Side-chain recognition between an antibody Fv and Vibrio acylphosphatase

The target, an acylphosphatase from Vibrio: MDRSHRIFLVTGHVQCVGFRYSTRIRAMDLDLTGYAKNLNNGDVEVLAVGNSANIEKLHTWLHKGPDTAIVERVAEQDAAGIKIDDTNSRYFQVL

The starting Fv: VH: QITLKESGPTLVKPTQTLTLTCTFSGFSLTGFPTEGSWIRQPPGKALEWLASISFDDKKYYNPSLKSRLTVTKDTSKNQVVLTMTNMDPVDTATYYCARTKNTGFDYWGQGTLVTVSS VL: DIQMTQSPSSLSTSVGDRVTITCRASQDIDFFLAWYQQKPGKAPKLLIYDAAHLASGVASRFSGSGSGTDFTFTISSLQPEDVATYFCQQTDETPYTFGQGTKLEIK

This is the structural model for those sequences.
């Protein structure tokens, strides 16, 4: 299996603008699971699980997001310590 | 073109074991994050989810029926198999297989009516 | 188990009319709800997922709305081919559960 996982920190005007839902729709179109999670500092954390090429397509899309969002930065984070479990390997959650 | 087709007996006697096979075409059961599922519909009644099996062979069962159900897959034949033990006339239903990629059940087989009677 | 309750159980109306069907979940399911169409003798067809997202190839006269516990399915202008049973399904947690259905007929 060519499955991997990557984590992105998305900074900008990205909460309360449909960003997490749009990320879920885009991720599901790419056969990806994981989550898009609002952080207390206003950022969104994105876990993407699946095919490496499709994760890279999502990564590229995250730099733009939906028209209602203003994405300032997408930073890849260290994925060590993230456990892939039944939930994040079956679903793309909005948290 | 993605298609699903159920096969198996249409008449089963009480206490017997039902085995149904769903054959997928146009899509692989090992594709992340695909799940194959079984759903049944008694005549005139609501649909009831029975079991699912993931691309990585994890199995999920409706708790109300778990002791009677086994779901397996044969990836070389692109098939999902349901076994249901101790059949009873109340189990008379149309049995569907379906696929999901966490958007609901987006592809369904045509269904097969299984009648359980003496 | 999450119980899904639909209203009405049956509906008879005219071609061109607006149709509204509701679905209530016994607990908060956020937006994790699907709507299906089932014609007699046929398998269900997915129309809407995530409460409001139209599935590929589905006519634009179909729509959905709601979140939490209360959801609405709408046909903006009923067509003769829309005669079917419609039902909701929560996709939030196992066991996945379905509404009992709404039988839609034309007067």
């Amino acid at each position: 299996m060519d499955r991997s996982h990557r984590i992105f920190l998305v900074t900008g005007h990205v909460q309360c603008v449909g960003f997490r839902y749009s990320t879920r729709i885009r991720a599901m179109d790419l056969d990806l699971t994981g989550y898009a999670k609002n952080l207390n500092n206003g950022d969104v954390e994105v876990l993407a699980v699946g095919n490496s090429a499709n994760i890279e397509k999502l990564h590229t899309w995250l730099h733009k997001g939906p028209d209602t969002a203003i994405v300032e930065r997408v930073a890849e984070q260290d994925a060590a310590g993230i456990k892939i479990d039944d939930t994040n390997s079956r679903y793309f959650q909005v948290l | 073109q993605i298609t699903l087709k159920e096969s198996g007996p249409t008449l089963v006697k009480p206490t017997q074991t039902l085995t149904l096979t769903c054959t997928f075409s146009g899509f692989s059961l090992t594709g992340f994050p695909t799940e194959g599922s079984w759903i049944r519909q008694p005549p005139g009644k609501a649909l009831e989810w029975l079991a699912s099996i993931s691309f990585d062979d994890k199995k999920y069962y409706n708790p109300s029926l778990k002791s009677r159900l086994t779901v397996t897959k044969d990836t070389s034949k692109n098939q999902v198999v349901l076994t249901m033990t101790n059949m009873d006339p109340v189990d008379t239903a149309t049995y569907y297989c379906a696929r999901t990629k966490n958007t609901g059940f987006d592809y369904w087989g045509q269904g097969t009516l299984v009648t359980v009677s003496s | 188990d999450i119980q899904m309750t639909q209203s009405p159980s049956s509906l008879s109306t005219s071609v061109g009319d607006r149709v509204t069907i509701t679905c209530r979940a016994s607990q908060d399911i956020d937006f994790f709800l699907a709507w299906y169409q089932q014609k007699p003798g046929k398998a269900p067809k997915l129309l809407i997922y995530d409460a409001a997202h139209l599935a590929s190839g589905v006519a634009s006269r179909f729509s959905g709305s709601g979140s939490g516990t209360d959801f609405t399915f709408t046909i903006s202008s009923l067509q003769p081919e829309d005669v079917a049973t419609y039902f909701c399904q929560q996709t939030d947690e196992t066991p996945y559960t379905f509404g009992q259905g709404t039988k839609l007929e034309i007067k």

The site comprised helical Y21, R24, I25 and M28, the loop from D31 to T33, the stretch from D86 to V94, and R3, V49 and G50. Unprefixed residues belong to the target. Antibody residues carry VH or VL and are numbered sequentially along each chain. Binding was never measured; all structures and outcomes were computed.

1. The first round combined VH F32K and VL F31M. VH F32 had rested against R3, D31, T33, V49 and G50, and VL F31 against Y21, R24 and V94. Predicted affinity was essentially unchanged, and the starting design stayed. Of those partners, lysine kept only D31 and methionine only Y21. A new hydrogen bond from VL D30 to Y21 may have partly compensated.

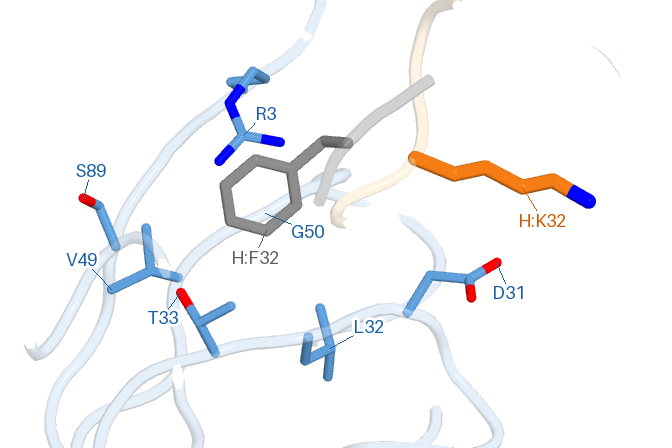
VH F32K near R3, D31 and V49, with the old side chain gray, the new one orange and target residues blue. Here and below, any dashes link polar atoms that lie close in one sampled model; some don't hold up in repeat predictions, and the text doesn't count them.

2. VH N102Q lengthened a CDR-H3 side chain that touched M28 and Y91. The variant was predicted to outperform the start and became the best design so far. Glutamine kept both contacts and hydrogen-bonded to the backbone of L32 and F92. Its extra methylene probably brought the amide within reach.

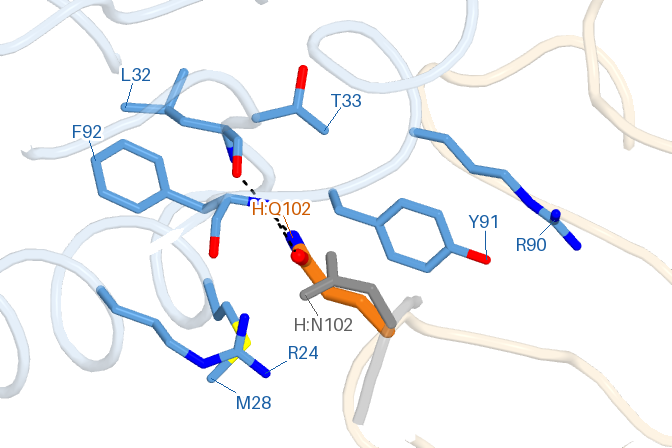
VH N102Q among M28, L32, Y91 and F92.

3. VH P33N/VL T94Y replaced a CDR-H1 proline lying against D31 and T33 and a CDR-L3 threonine that grazed R90. The modelled binder probably held the target less tightly and was set aside. Asparagine hydrogen-bonded to the D31 backbone and tyrosine to R90, but VH F32 left T33, V49 and S89 for M1, D2 and N51. Proline may have been holding its loop in position.

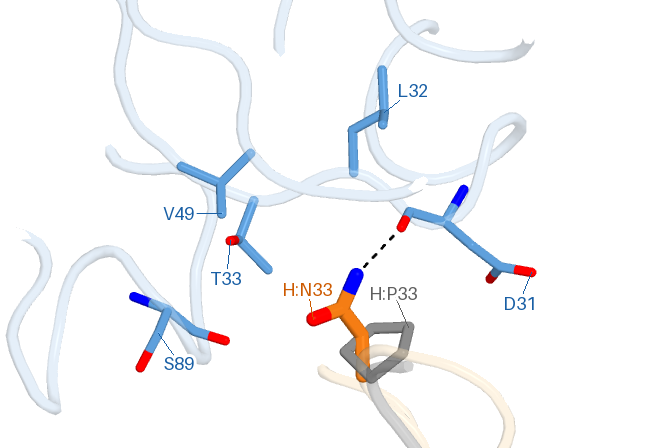
VH P33N beside D31 and T33.

4. VH Q102L/VL F32W exchanged the backbone-binding glutamine and a CDR-L1 ring touching R24. The predicted effect on binding was a large reduction, and neither substitution was kept. The complex could not be modelled reliably. Leucine cannot make the amide's hydrogen bonds, though tryptophan's bulk may also have mattered.

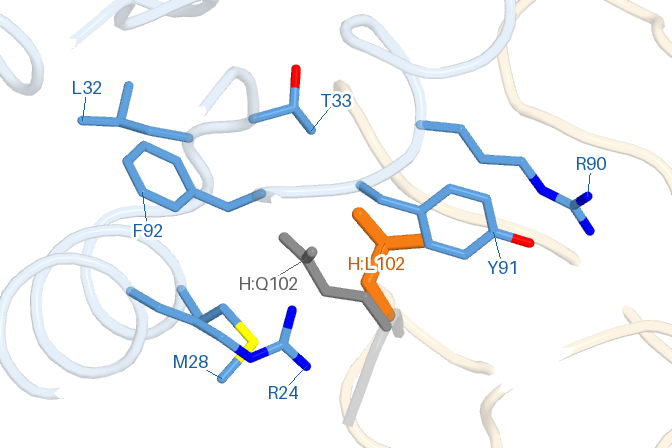
VH Q102L, overlaid on the earlier design's pose, near M28, L32 and F92.

5. VL D50Y/H53L altered CDR-L2, where aspartate had formed a salt bridge with R24 and contacted Y21 and I25, and histidine had touched I25. The prediction was much weaker binding, so the pair was dropped. Tyrosine lay against R24 and M28, leucine retained I25, and VL Y96 lost its hydrogen bond to Y91. Losing the salt bridge was a plausible cause.

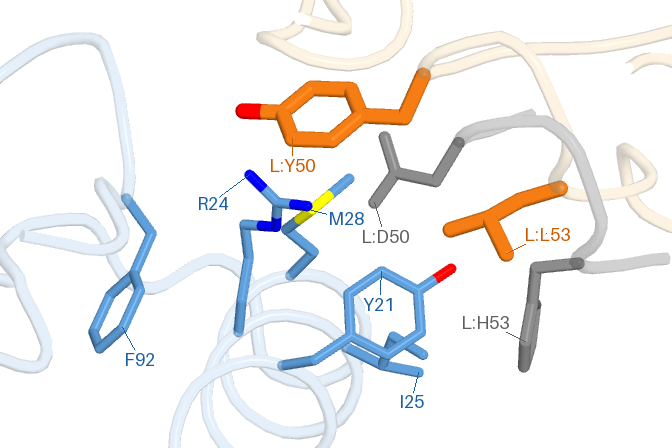
VL D50Y/H53L facing Y21, R24, I25 and M28.

6. VH F55S/G104L changed a CDR-H2 ring resting on R3 and a CDR-H3 glycine without a steady partner. The pair seemed to enhance predicted affinity and was carried forward. Serine only brushed M1, and leucine M28. However, VH D56 gained a salt bridge to R3, VH Y60 reached D86, and VH T103 moved from M28 to Y91, while VL lost hydrogen bonds to Y21 and Y91. The benefit may have been indirect and could not be assigned to either substitution.

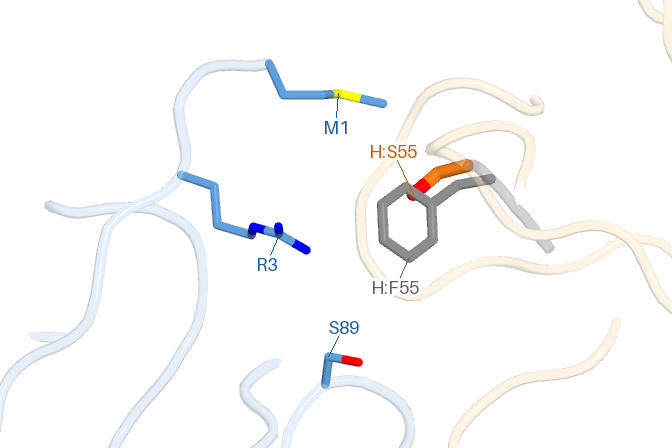
VH F55S near M1, R3 and S89.

7. VH T30V removed a hydroxyl from a CDR-H1 residue that scarcely reached M1. Computed affinity was about the same, and threonine stayed. Valine found no lasting contact, consistent with a peripheral position.

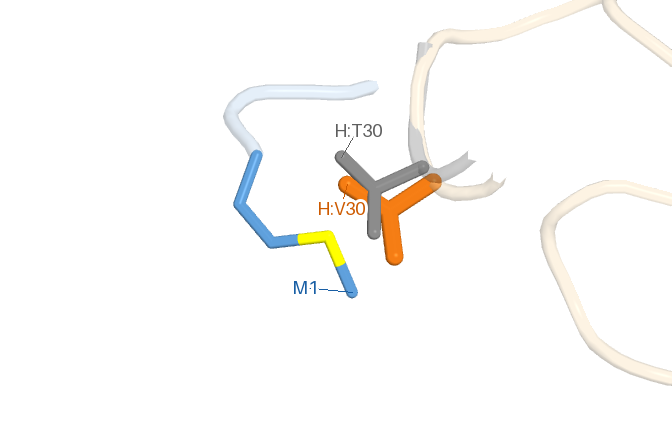
VH T30V near M1.

8. VH F32Y added a hydroxyl to the ring lying against R3, T33, V49, G50 and S89. The variant was predicted to perform on par with the best design so far and was not adopted. Tyrosine preserved most of the packing and hydrogen-bonded to T33 and the S89 backbone, perhaps only repaying the cost of removing water from its hydroxyl.

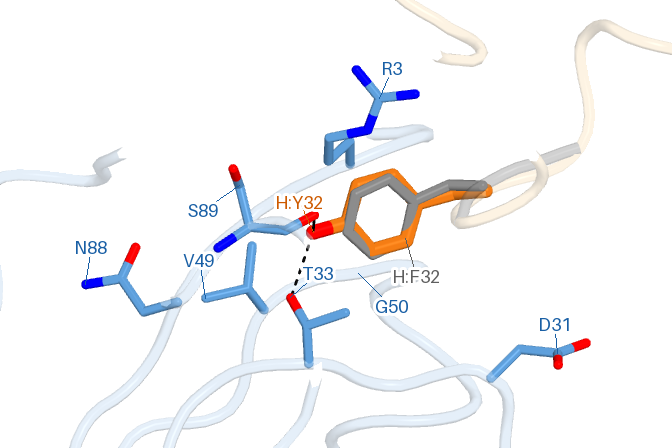
VH F32Y among R3, T33, V49 and S89.

9. VH D56W replaced the CDR-H2 aspartate paired with R3. The modelled binder probably held the target just as tightly, and aspartate stayed. Tryptophan settled against S89 instead, suggesting that this salt bridge was replaceable.

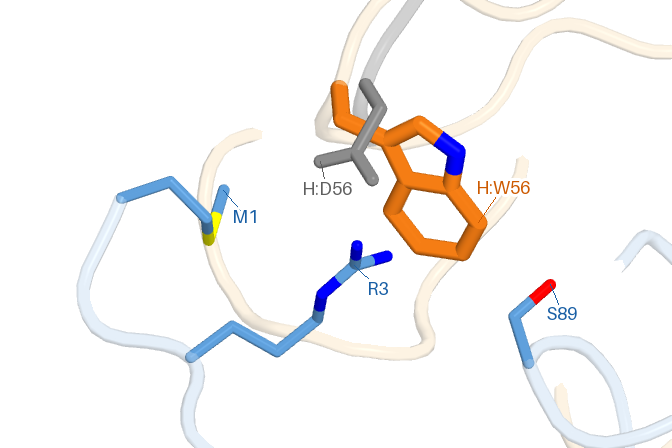
VH D56W near R3 and S89.

10. VL F31L/Y96K changed the ring spanning Y21, R24 and V94 and a CDR-L3 tyrosine then only grazing R90. The expected effect on binding was neutral, and neither was kept. Leucine touched only Y21, and lysine brought a like charge near R90. VL F32 took over V94, but the contacts did not fully explain the tolerance.

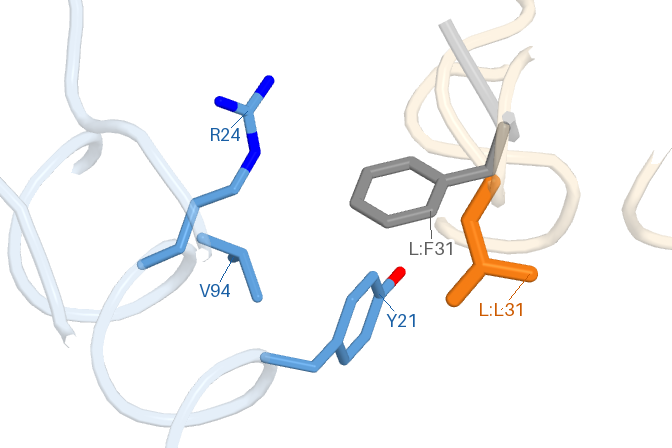
VL F31L beside Y21, R24 and V94.

11. VL F32D put an acid in place of a ring resting on R24. The prediction was no appreciable change in binding, and phenylalanine stayed. Aspartate made no steady contact despite its complementary charge, while VL H53 gained a hydrogen bond to Y21. The ring was apparently dispensable.

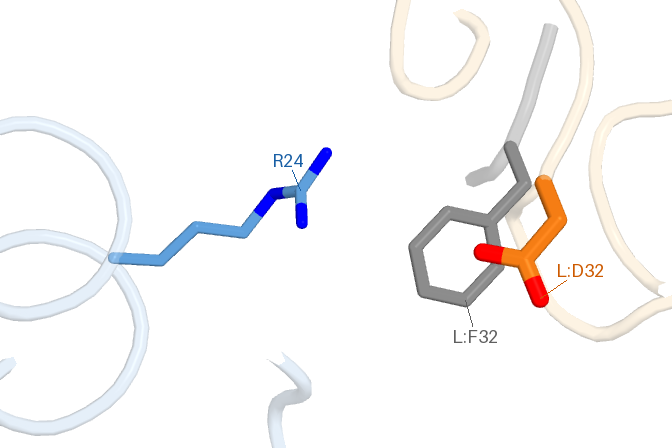
VL F32D near R24.

12. VL D50E lengthened the acid that paired with R24 and hydrogen-bonded to Y21. It seemed to diminish predicted affinity sharply and was discarded. Glutamate kept the salt bridge and lay against Y21, R24, I25 and M28, so the contacts did not explain the loss. The longer chain may have fitted only with strain.

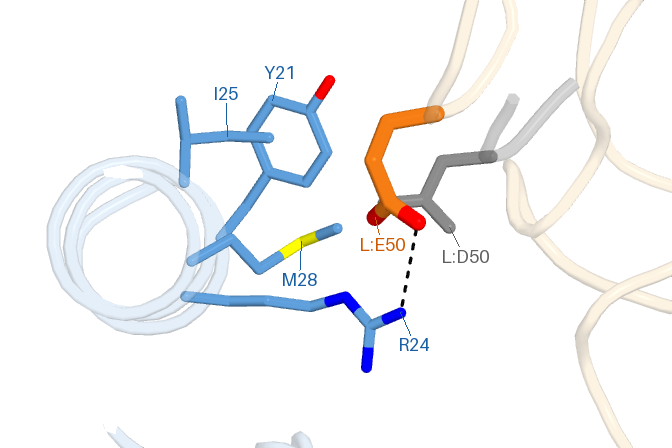
VL D50E facing Y21, R24, I25 and M28.

13. VH P33F/VL D50K replaced the proline against D31 and T33 and reversed the charge opposite R24. Predicted affinity was greatly reduced, and the pair was dropped. No dependable binding geometry emerged. Repulsion from R24, crowding by phenylalanine or both could have been responsible.

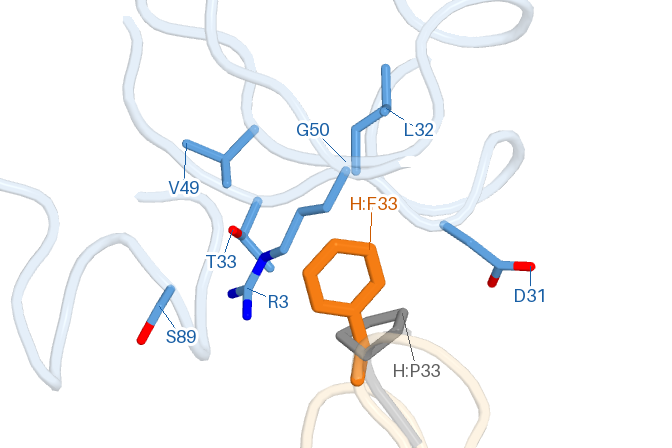
VH P33F near D31, T33 and V49.

14. VH T30N/VL Y49V changed the threonine skimming M1 and a framework tyrosine covering I25 and M28. The variant was predicted to roughly match the best design so far, which stayed. Asparagine had no steady partner and valine scarcely reached M28. VL D50 lost Y21 as VL D30 gained a hydrogen bond to it, possibly offsetting part of the loss.

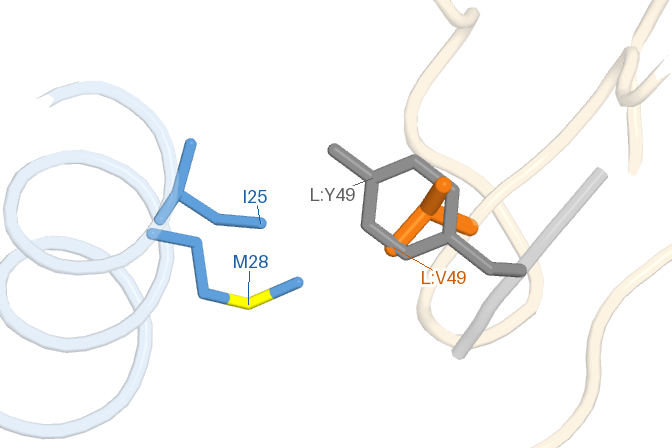
VL Y49V beside I25 and M28.

15. VH S55F/T103G restored phenylalanine where serine had brushed M1 and removed a CDR-H3 side chain resting on Y91. The modelled binder probably held the target more tightly, and both substitutions were kept. The ring regained R3 as VH D56 lost its salt bridge, and glycine only grazed Y91. VL D50 now lay against R24 and I25. A smaller residue may have let the interface settle, although neither substitution was tested alone.

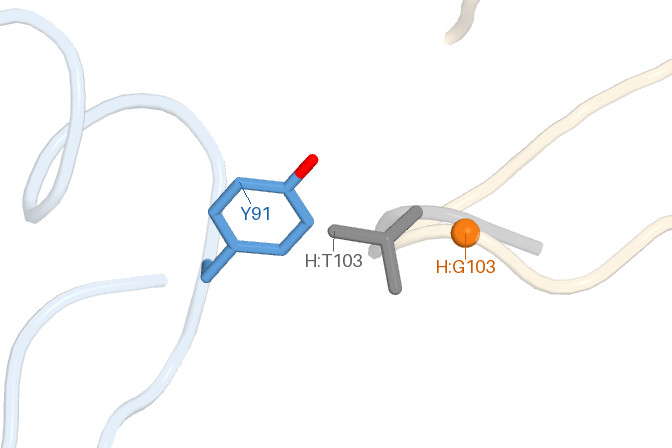
VH T103G beside Y91.

16. VH Y60Q/VL Y96F changed a CDR-H2 tyrosine lying on R90 and the CDR-L3 tyrosine, which was again hydrogen-bonded to Y91. The predicted effect on binding was a reduction, and the pair was dropped. Glutamine still touched R90 and hydrogen-bonded to it, while phenylalanine hardly reached Y91. Losing either the ring against arginine or the hydroxyl's bond could have accounted for the decline.

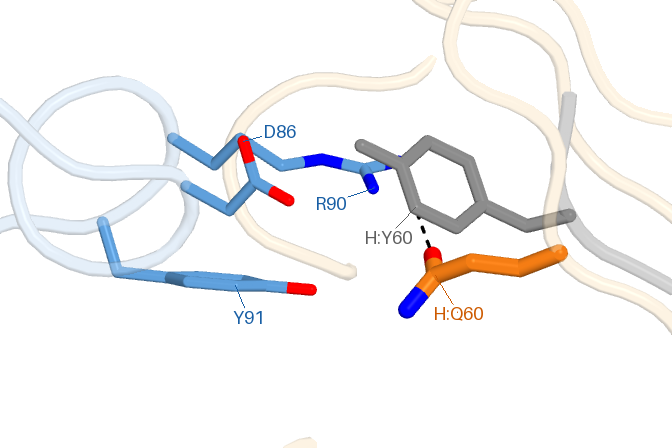
VH Y60Q near D86, R90 and Y91.

The overall best design came from round 15. It differed from the start by VH N102Q/T103G/G104L and was predicted to bind far better, with a confidently modelled interface.

Its sequence: VH: QITLKESGPTLVKPTQTLTLTCTFSGFSLTGFPTEGSWIRQPPGKALEWLASISFDDKKYYNPSLKSRLTVTKDTSKNQVVLTMTNMDPVDTATYYCARTKQGLFDYWGQGTLVTVSS VL: DIQMTQSPSSLSTSVGDRVTITCRASQDIDFFLAWYQQKPGKAPKLLIYDAAHLASGVASRFSGSGSGTDFTFTISSLQPEDVATYFCQQTDETPYTFGQGTKLEIK

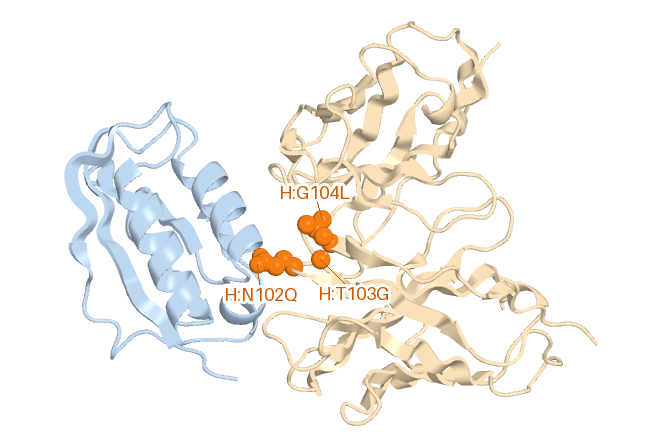
The final complex, with the target pale blue, the binder pale orange and side chains that differ from the start as orange spheres.

For this target, the predictions most clearly favored two polar side chains of particular length: glutamine at VH 102, reaching the backbone of L32 and F92, and aspartate at VL 50, opposite R24. Paired substitutions gave less direct support to glycine at VH 103, leucine at VH 104, proline at VH 33, and tyrosines at VH 60 and VL 96 facing R90 and Y91. VH 30, 32 and 56 and VL 31 and 49 tolerated the replacements tried. The predictions argued against larger residues at VL 50, even an acidic one, and less certainly against leucine at VH 102. Extra hydrogen bonds alone did not ensure better predicted binding.